# Designing a Minibinder Against a Winged Helix DNA-Binding Protein

The target is a winged helix DNA-binding protein from Alphaproteobacteria.

Target sequence: MMAMTQDNAAYEDDEALQAESDFLKSLTLLEQAHRRLHDVVKDDLERSGERSLTGVQALLIYEIGVGETPASVLRARGAFAGTSLSYNVKKLQEGGYLTQRRSEADKRTVHLRLTERGLKVRKQVSKLFDRQAQALEPTASMRADDLSRLNKSLSRLERFWADQIRYRL

Starting binder sequence: NREKIILLRALRSIFDAFMAEFDERWFRALRQGGDGDDGGDADYWMSDEEVRLVDAFEEIMEELERELR

Co-folded model of the target and the binder:
């Protein structure tokens, strides 16, 4: 009787341990996938002759977009945790990929805008993403439903962590 | 080599904390400058010297990571 009770408790502990293990695996996979994306973007740019950009910088160009984007919006997205937005924006400005201007209406706001050189890189990254979205099913067996479920889960995680920061300060 | 991997992780962690401080300085300067400041050098947030230091650190990190492959 005691051994069976311990076996049932061990099953419950195994389920809790498995949930923790799955969470930690998800953290590892998110980091690894993000790094591989940077590698793929950098490799694509290098093959086209663009050797001056890191993957982080190319993705920042993509996030800035075709219009003006406030730097505070880019910071709020949190995509650059573990890197410096200010450093990468300065490097991109020095390389001629973007300009920045202070808002005349609110001098506490800096707006970023891509130059023609930056827009060319953005177009190349966008084309790469189009090709990769089309290649997911035949190459990685990821269908549209798989992406939809992934997006829902990632959105829940992002919201969970955003709430942890917003409401625990 | 395990010891080199541990050292690399520690260096990366220190670097990330250092870089986060530059972002905090940048946005703090923008908030303070909005009350009538002319917006000059605050728009660039890092000095050229600070950028060179980060460039050098990134080169060192790339070299260390290459040696671990």
């Amino acid at each position: 009787m005691m051994a069976m009770t311990q076996d049932n408790a061990a099953y419950e502990d195994d389920e809790a341990l498995q949930a923790e293990s799955d969470f930690l695996k998800s953290l590892t996979l998110l980091e690894q996938a993000h790094r591989r994306l940077h590698d793929v973007v950098k490799d694509d740019l290098e093959r086209s002759g663009e050797r001056s950009l890191t993957g982080v910088q190319a993705l920042l160009i993509y996030e800035i977009g075709v219009g003006e984007t406030p730097a505070s919006v880019l910071r709020a997205r949190g995509a650059f945790a573990g890197t410096s937005l200010s450093y990468n924006v300065k490097k991109l400005q020095e390389g001629g990929y973007l300009t920045q201007r202070r808002s005349e209406a609110d001098k506490r706001t800096v707006h970023l805008r891509l130059t023609e050189r930056g827009l060319k890189v953005r177009k190349q990254v966008s084309k790469l993403f189009d090709r990769q979205a089309q290649a997911l099913e035949p190459t990685a067996s990821m269908r549209a439903d798989d992406l939809s479920r992934l997006n829902k889960s990632l959105s829940r995680l992002e919201r969970f962590w955003a709430d942890q920061i917003r409401y625990r300060l | 080599n395990r010891e080199k991997i541990i050292l690399l992780r520690a260096l990366r962690s220190i670097f990330d904390a250092f870089m986060a401080e530059f972002d905090e300085r940048w946005f703090r300067a923008l908030r303070q400058g909005g009350d009538g400041d002319d917006g000059g050098d605050a728009d660039y947030w890092m000095s050229d010297e600070e950028v060179r230091l980060v460039d050098a650190f990134e080169e060192i990190m790339e070299e260390l990571e290459r040696e671990l492959r």

Every structure described here, and every change in binding, was computed rather than measured.

Round 1. Scoring M46P suggests better binding to the target, so the change is carried forward. Residue 46 lies in the binder's loop between its two helices. Methionine packs against the target's Y87, and its backbone hydrogen-bonds to the target's K90. Proline keeps both contacts, remaining a nonpolar surface against the tyrosine. The only gain is elsewhere, where binder V51 now also packs on the target's K91. These small differences do not really explain the predicted improvement.

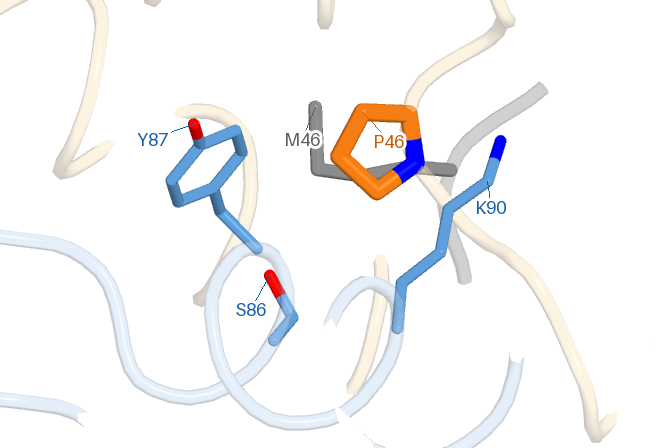
Close-up of M46P, with the old side chain in gray, the new one in orange, and the target's S86, Y87 and K90 in blue. Only one of the repeated predictions is pictured each time, with dashes for its possible hydrogen bonds; the text counts only contacts that most of the models share.

Round 2. If F15H/F22L is engineered into this binder, the target is predicted to find it a tighter partner, and both changes join the parent sequence. Both residues sit in helix 1. F15 has no lasting contact, and H15 only grazes the target's G82. F22 lies lightly against the target's S84 and S86, and L22 does the same while also reaching Y87. Around them, binder Y44 gains packing on R102, and P46 trades Y87 for S86, while W26 loses V89 and V51 loses K91. Leucine is still hydrophobic, which may be why position 22 accepts it, but the pair cannot be separated.

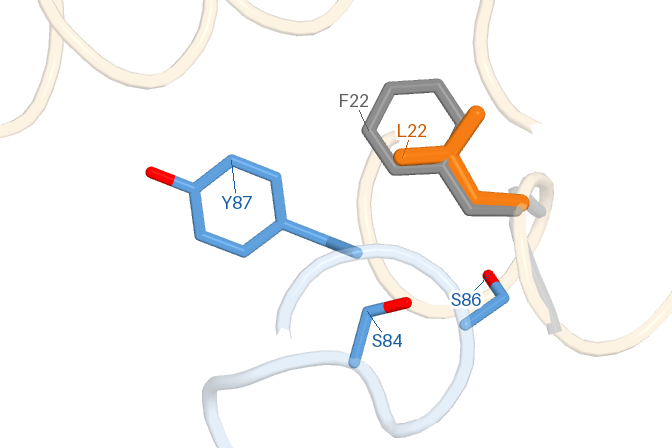
Close-up of F22L, with the target's S84, S86 and Y87.

Round 3. Judged against the parent sequence, D16E/F27A is predicted to confer no change in binding to the target, and it is not adopted. D16, in helix 1, has only a slight contact with the target's G82, which E16 loses. Further along the helix, F27 packs on the target's A71, R75 and L85, whereas the much smaller A27 keeps only R75. Binder E24 also loses its salt bridge with R75, D23 a hydrogen bond to S86, and L30 its packing on V110. In return, W26 packs on R75, L30 on S72, and W45 hydrogen-bonds to Q100. These gains may offset the losses.

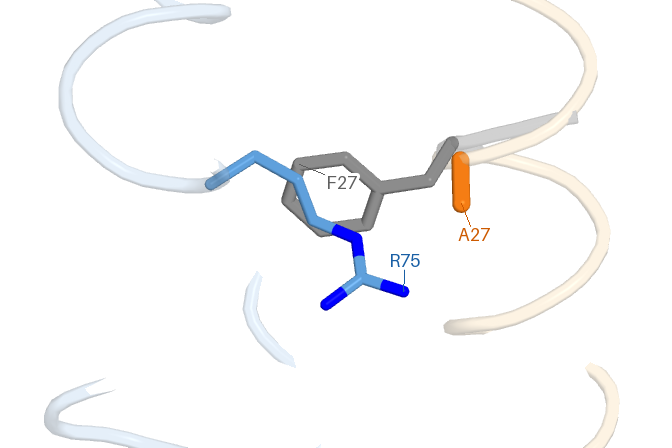
Close-up of F27A, with the old binder laid onto the new pose and the target's R75 shown.

Round 4. Scoring D23V/G34Q suggests much poorer binding to the target, and the parent sequence stands. In helix 1, D23 packs on the target's S84 and L85, hydrogen-bonds to S84 and S86, and its side chain also reaches the backbone of L85 and S86. G34, in the loop, merely brushes R102. The variant is not predicted to settle in a dependable position, so its new contacts cannot be read. A likely factor is polarity: valine's side chain cannot form aspartate's hydrogen bonds. The share due to G34Q remains unknown.

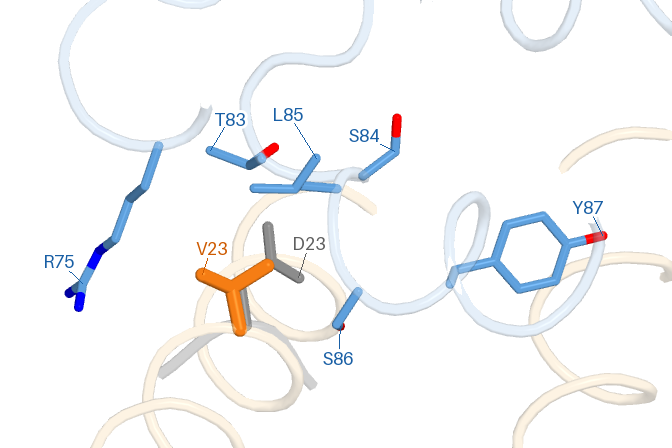
Close-up of D23V, with the target's R75, T83, S84, L85, S86 and Y87.

Round 5. If S47N/E65R is engineered into this binder, the target is predicted to find it a looser partner, and neither change is kept. S47, in the loop, lies lightly against the target's K90, and N47 loses that touch. E65, near the end of helix 2, has a similarly faint contact with the target's R35, and R65 has none that lasts. Charge offers a possible reason, since E65R replaces a negative side chain with a positive one near a positive arginine. The two effects are not isolated.

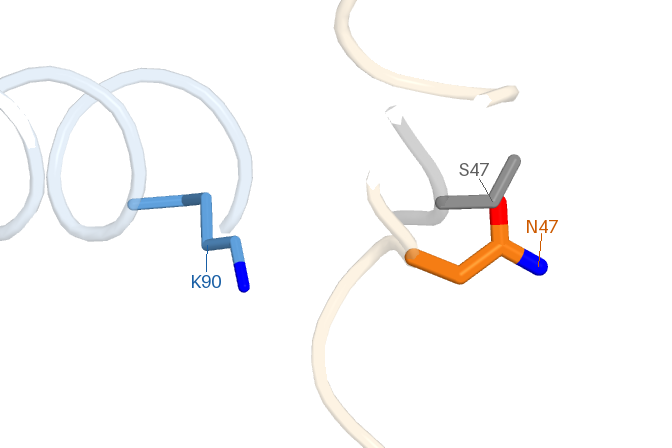
Close-up of S47N, with the target's K90.

Round 6. Judged against the parent sequence, L30I/W45M is predicted to confer improved binding to the target, and both changes are carried forward. In helix 1, L30 packs on the target's R108 and V110. I30 packs on T109 and V110, and its backbone hydrogen-bonds to R102. In the loop, W45 packs on V89, K90 and Q100, while M45 keeps the first two. Elsewhere, the backbone of L22 gains a hydrogen bond to S86 and W26 regains V89, though Y44 loses R102. Both new side chains remain hydrophobic, which suits the packing that persists, but the contacts do not show which change matters more.

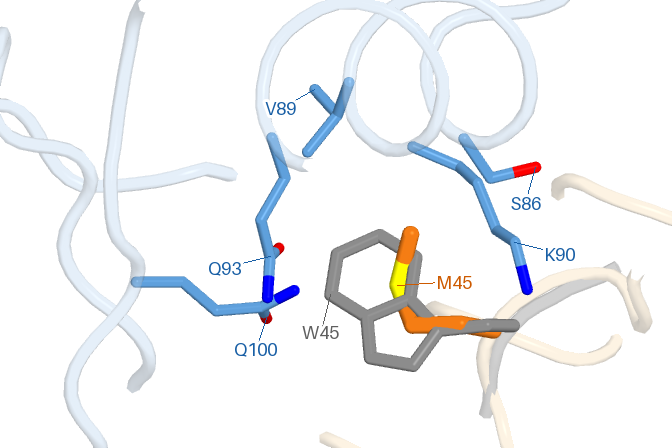
Close-up of W45M, with the target's S86, V89, K90, Q93 and Q100.

Round 7. Scoring F27I/D48Y suggests much poorer binding to the target, so the parent sequence is unchanged. F27 packs on the target's A71, S72, R75 and L85, but I27 keeps only R75. At the start of helix 2, D48 forms a salt bridge with K90 while sitting uncomfortably near the like-charged E94. Y48 merely grazes E94. Binder E24 also loses its salt bridge with R75, although R52 gains one with E94. Tyrosine's lack of charge would account for the lost bridge at 48. Lost packing at 27 is not a full explanation, because F27A shed similar contacts in round 3 without a predicted penalty.

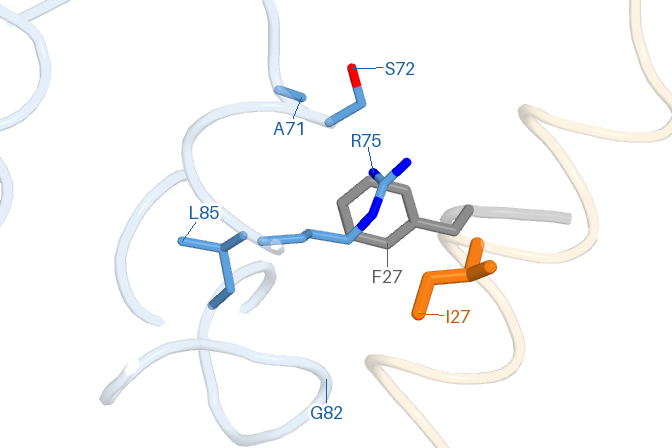
Close-up of F27I, with the target's A71, S72, R75, G82 and L85.

Round 8. If M19S/D23S is engineered into this binder, the target is predicted to find it an unchanged partner, and the pair is set aside. Both residues lie in helix 1. M19 packs on the target's T83, S84 and Y87, while S19 packs on S84 and hydrogen-bonds to it. S23 loses D23's packing but still hydrogen-bonds to S86, and its side chain reaches the backbone of T83, L85 and S86. Binder A20 also gains contact with T83, and D35 a salt bridge with R108. Serine's polarity may explain why position 23 tolerates it, whereas D23V appeared in a much weaker pair.

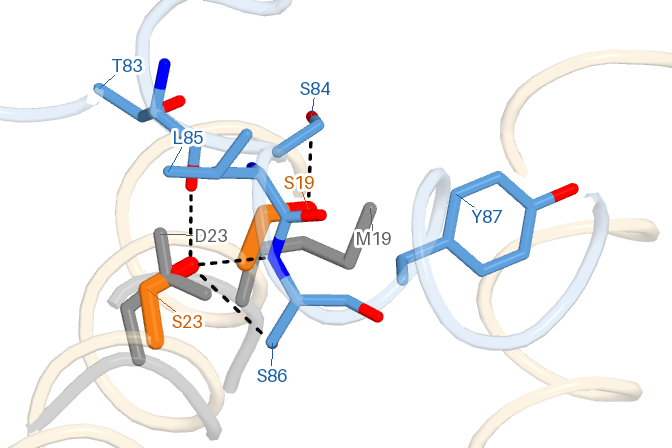
Close-up of D23S and M19S, with the target's T83, S84, L85, S86 and Y87.

Round 9. Judged against the parent sequence, F27I/M45W is predicted to confer greatly diminished binding to the target, and it is dropped. I27 again keeps only R75 from the set that F27 packs on: A71, S72, R75 and L85. W45 packs on the target's S86, V89 and Q100 and hydrogen-bonds to Q100, but gives up M45's packing on K90. Binder E24 once more loses its salt bridge with R75. Isoleucine lacks phenylalanine's aromatic ring, which may matter here, but M45W changes alongside it and the blame cannot be divided.

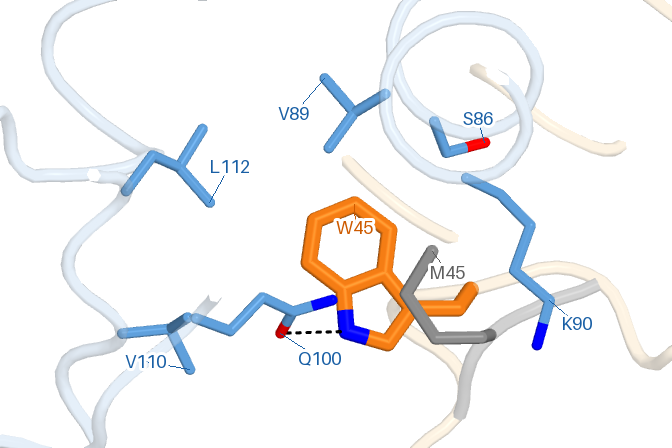
Close-up of M45W, with the target's S86, V89, K90, Q100, V110 and L112.

Round 10. Scoring I30A/R31L suggests much poorer binding to the target, and the parent sequence stays as it was. These neighbors sit near the end of helix 1. I30 packs on the target's T109 and V110, and its backbone hydrogen-bonds to R102. A30 has only faint contacts with R108, T109 and V110. R31 lies near the like-charged R75, and L31 instead lightly touches R108. Alanine's small size probably explains the thinner packing at 30. Removing R31's positive charge brings no visible rescue.

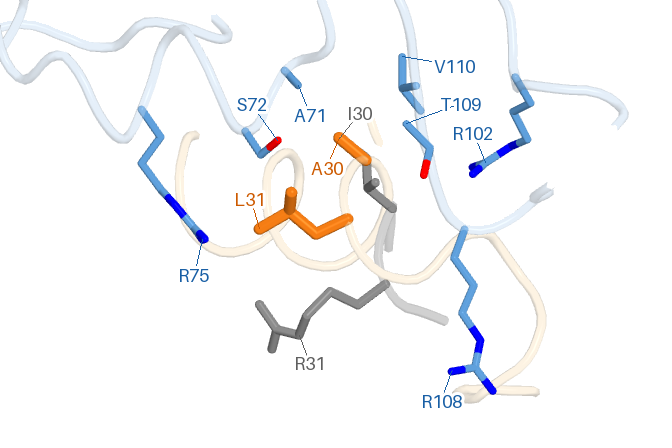
Close-up of I30A and R31L, with the target's A71, S72, R75, R102, R108, T109 and V110.

Round 11. If Y44N/D48N is engineered into this binder, the target is predicted to find it a tighter partner, and both changes enter the parent sequence. Y44, in the loop, has no lasting contact in this parent, and neither does N44. D48 in helix 2 gives up its salt bridge with the target's K90, leaving N48 only slight contacts with K90 and E94. Binder D41 now forms a salt bridge with K90 instead. Uncharged asparagine also removes the repulsion between D48 and E94, a possible benefit, though the two changes were made together.

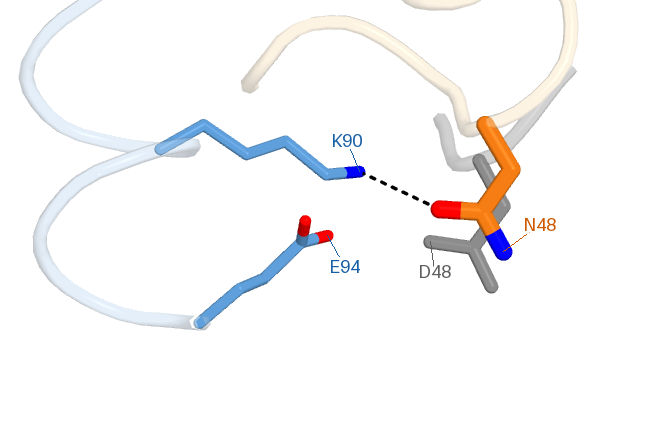
Close-up of D48N, with the target's K90 and E94.

Round 12. Judged against the parent sequence, E24Y/D55L is predicted to confer diminished binding to the target, and neither change is retained. In helix 1, E24 forms a salt bridge with the target's R75, and Y24 finds no lasting contact. In helix 2, D55 hydrogen-bonds to Y87 and forms a salt bridge with K91, while L55 only brushes both. The likely reason is lost charge: each replacement removes an acid facing a positive target residue. How much each loss costs is not resolved.

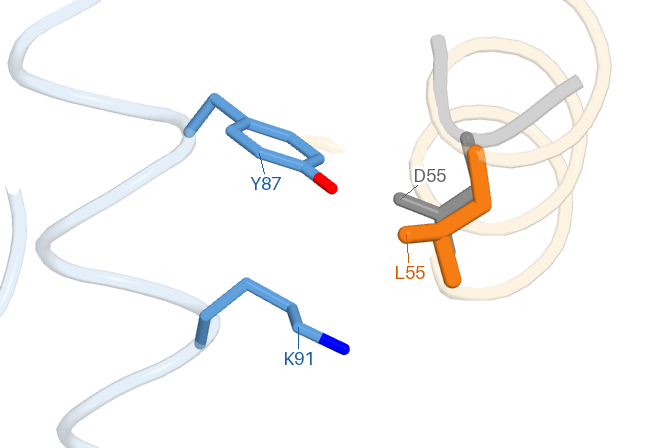
Close-up of D55L, with the target's Y87 and K91.

Round 13. Scoring I30V suggests poorer binding to the target, so I30 stays. This change stands alone. Valine still packs on the target's T109 and V110, and its backbone even gains a hydrogen bond to R102. The listed contacts therefore do not explain the decline. Valine is slightly smaller than isoleucine, so it may fill the site less well, which would agree with the result for the pair containing I30A.

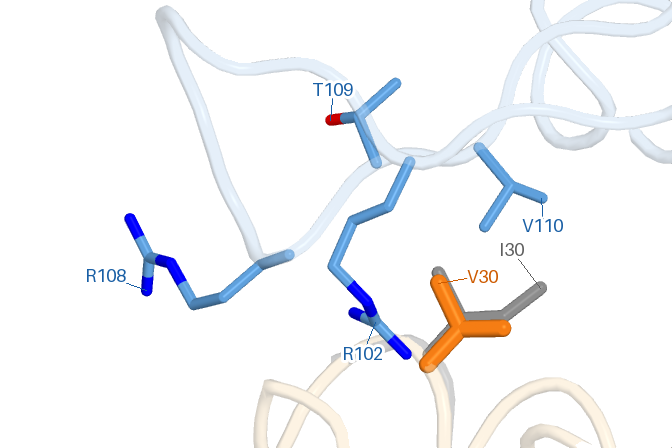
Close-up of I30V, with the target's R102, R108, T109 and V110.

Round 14. If M19R/W26Y is engineered into this binder, the target is predicted to find it a much looser partner, and the parent sequence is kept. M19 packs on the target's T83, S84 and Y87. One stretch further along helix 1, W26 packs on A71, L85, S86 and V89. The variant has no trustworthy predicted placement, so what R19 and Y26 would touch is unknown. Possible causes are arginine's charge at 19 and tyrosine's smaller size at 26, but the pair leaves them entangled.

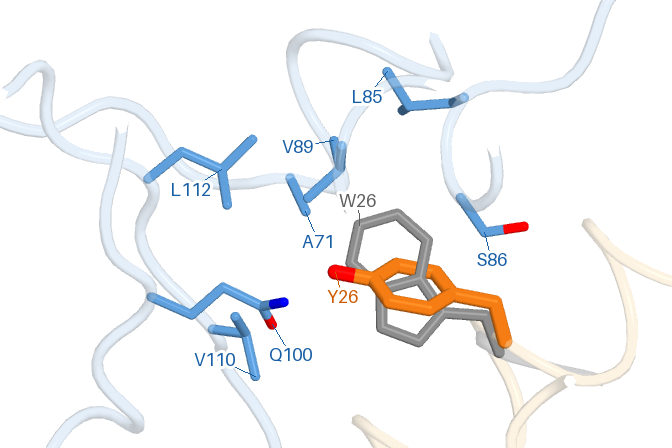
Close-up of W26Y, with the variant laid onto the earlier design's pose and the target's A71, L85, S86, V89, Q100, V110 and L112.

Round 15. Judged against the parent sequence, V51T is predicted to confer no change in binding to the target, and V51 remains. This residue sits in helix 2, where valine packs on the target's Y87 and K90. Threonine keeps Y87 but loses K90. The two side chains are close in size, which may be why the exchange costs so little.

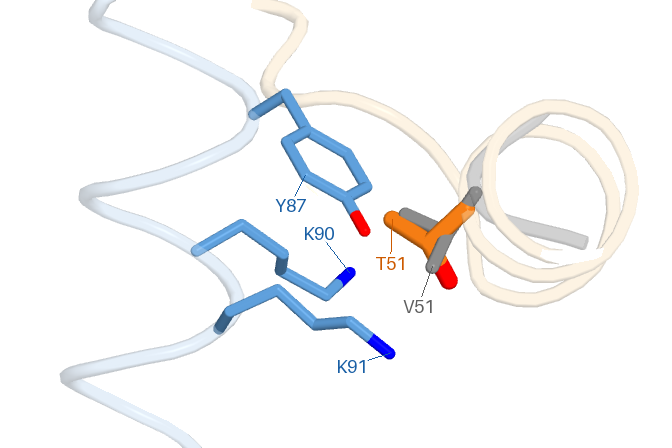
Close-up of V51T, with the target's Y87, K90 and K91.

Round 16. Scoring F27D suggests much poorer binding to the target, and F27 is retained. Here position 27 changes alone. Phenylalanine packs on the target's A71, S72, R75 and L85. Aspartate keeps only R75, adding a salt bridge to it, but binder E24 loses its own bridge to the same arginine, and I30 loses T109. A small charged group is a poor substitute for an aromatic ring beside A71 and L85, which probably outweighs the new bridge.

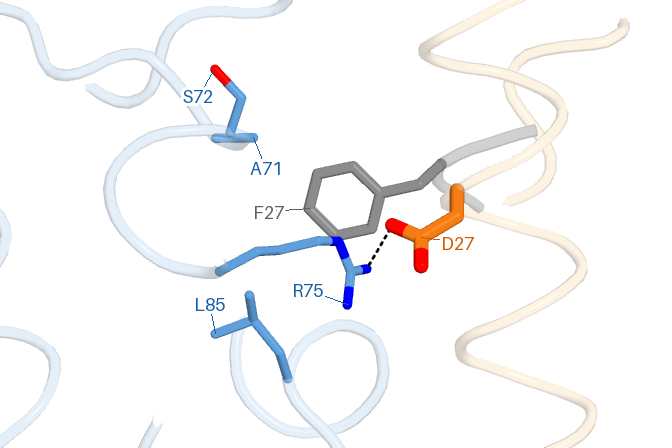
Close-up of F27D, with the target's A71, S72, R75 and L85.

Round 17. If M19A is engineered into this binder, the target is predicted to find it a tighter partner, and the change is carried forward. Methionine packs on the target's T83, S84 and Y87, while alanine keeps only S84. Yet two helix 2 residues gain contacts: D55 packs on Y87, and E58 hydrogen-bonds to T83. Alanine's smaller size may make room for them.

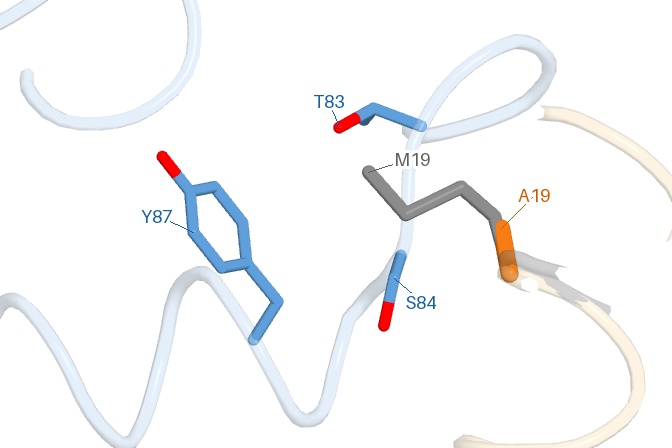
Close-up of M19A, with the target's T83, S84 and Y87.

Round 18. Judged against the parent sequence, E65Y is predicted to confer no change in binding to the target, and E65 stays. The glutamate has no lasting contact here. Tyrosine packs on the target's R35, and binder E62 gains a salt bridge with the same residue. Visible new contacts thus bring no predicted gain, perhaps because they lie at the edge of the interface.

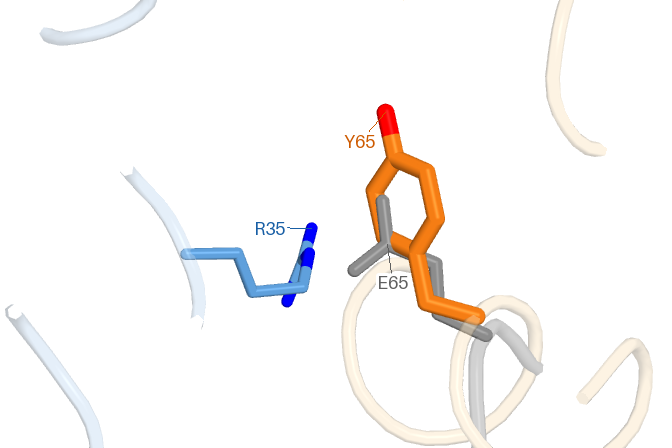
Close-up of E65Y, with the target's R35.

The best design overall is the parent sequence left by round 17. It carries F15H, M19A, F22L, L30I, Y44N, W45M, M46P and D48N, and is predicted to bind far better than the starting binder.

Final binder sequence: NREKIILLRALRSIHDAFAAELDERWFRAIRQGGDGDDGGDADNMPSNEEVRLVDAFEEIMEELERELR

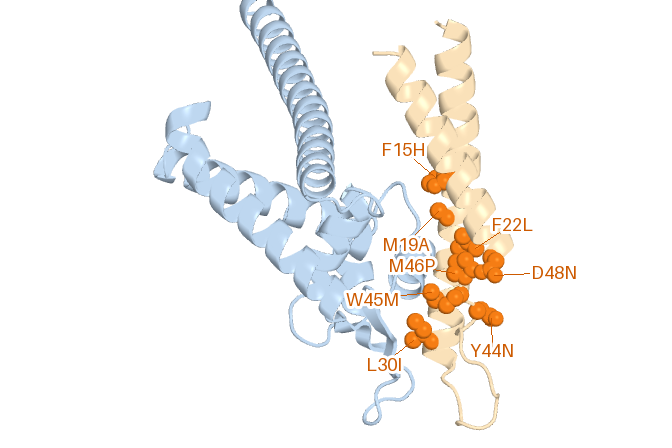
The whole final complex, with the target in pale blue, the binder in pale orange, and the side chains that differ from the start as orange spheres.

What does this target want from a binder? The predictions favor a hydrophobic face on helix 1. F27 sits against the target's A71, S72, R75 and L85, and aspartate there is strongly disfavored on its own. Isoleucine appeared in two much weaker pairs, though alanine was tolerated in one earlier pair. At position 30, isoleucine is favored over valine, and alanine fared badly alongside R31L. W26 is best left as tryptophan, though its only test was paired with M19R. At 19, small alanine is favored over methionine.

Polar and acidic groups matter as well. Position 23 seems to need a side chain that can hydrogen-bond around the target's S84 to S86: serine was tolerated and valine was not, each in a pair. Acids at 24 and 55 face the target's R75 and K91, and losing both together is unfavorable. D43 pairs with R102 and was never varied. An acid at 48 looks dispensable, given the gain seen with N48 and N44 together.

In the loop, M45 and P46 supply nonpolar contacts near S86, V89 and K90, while V51 and V54 in helix 2 pack on Y87. Position 51 accepts threonine, and position 65 accepts tyrosine without benefit. The predictions advise against placing charge at 27, shrinking residue 30 or removing the hydrogen-bonding group at 23. They also urge caution about adding positive charge at 19 or 65, where arginine was tried only in weaker pairs.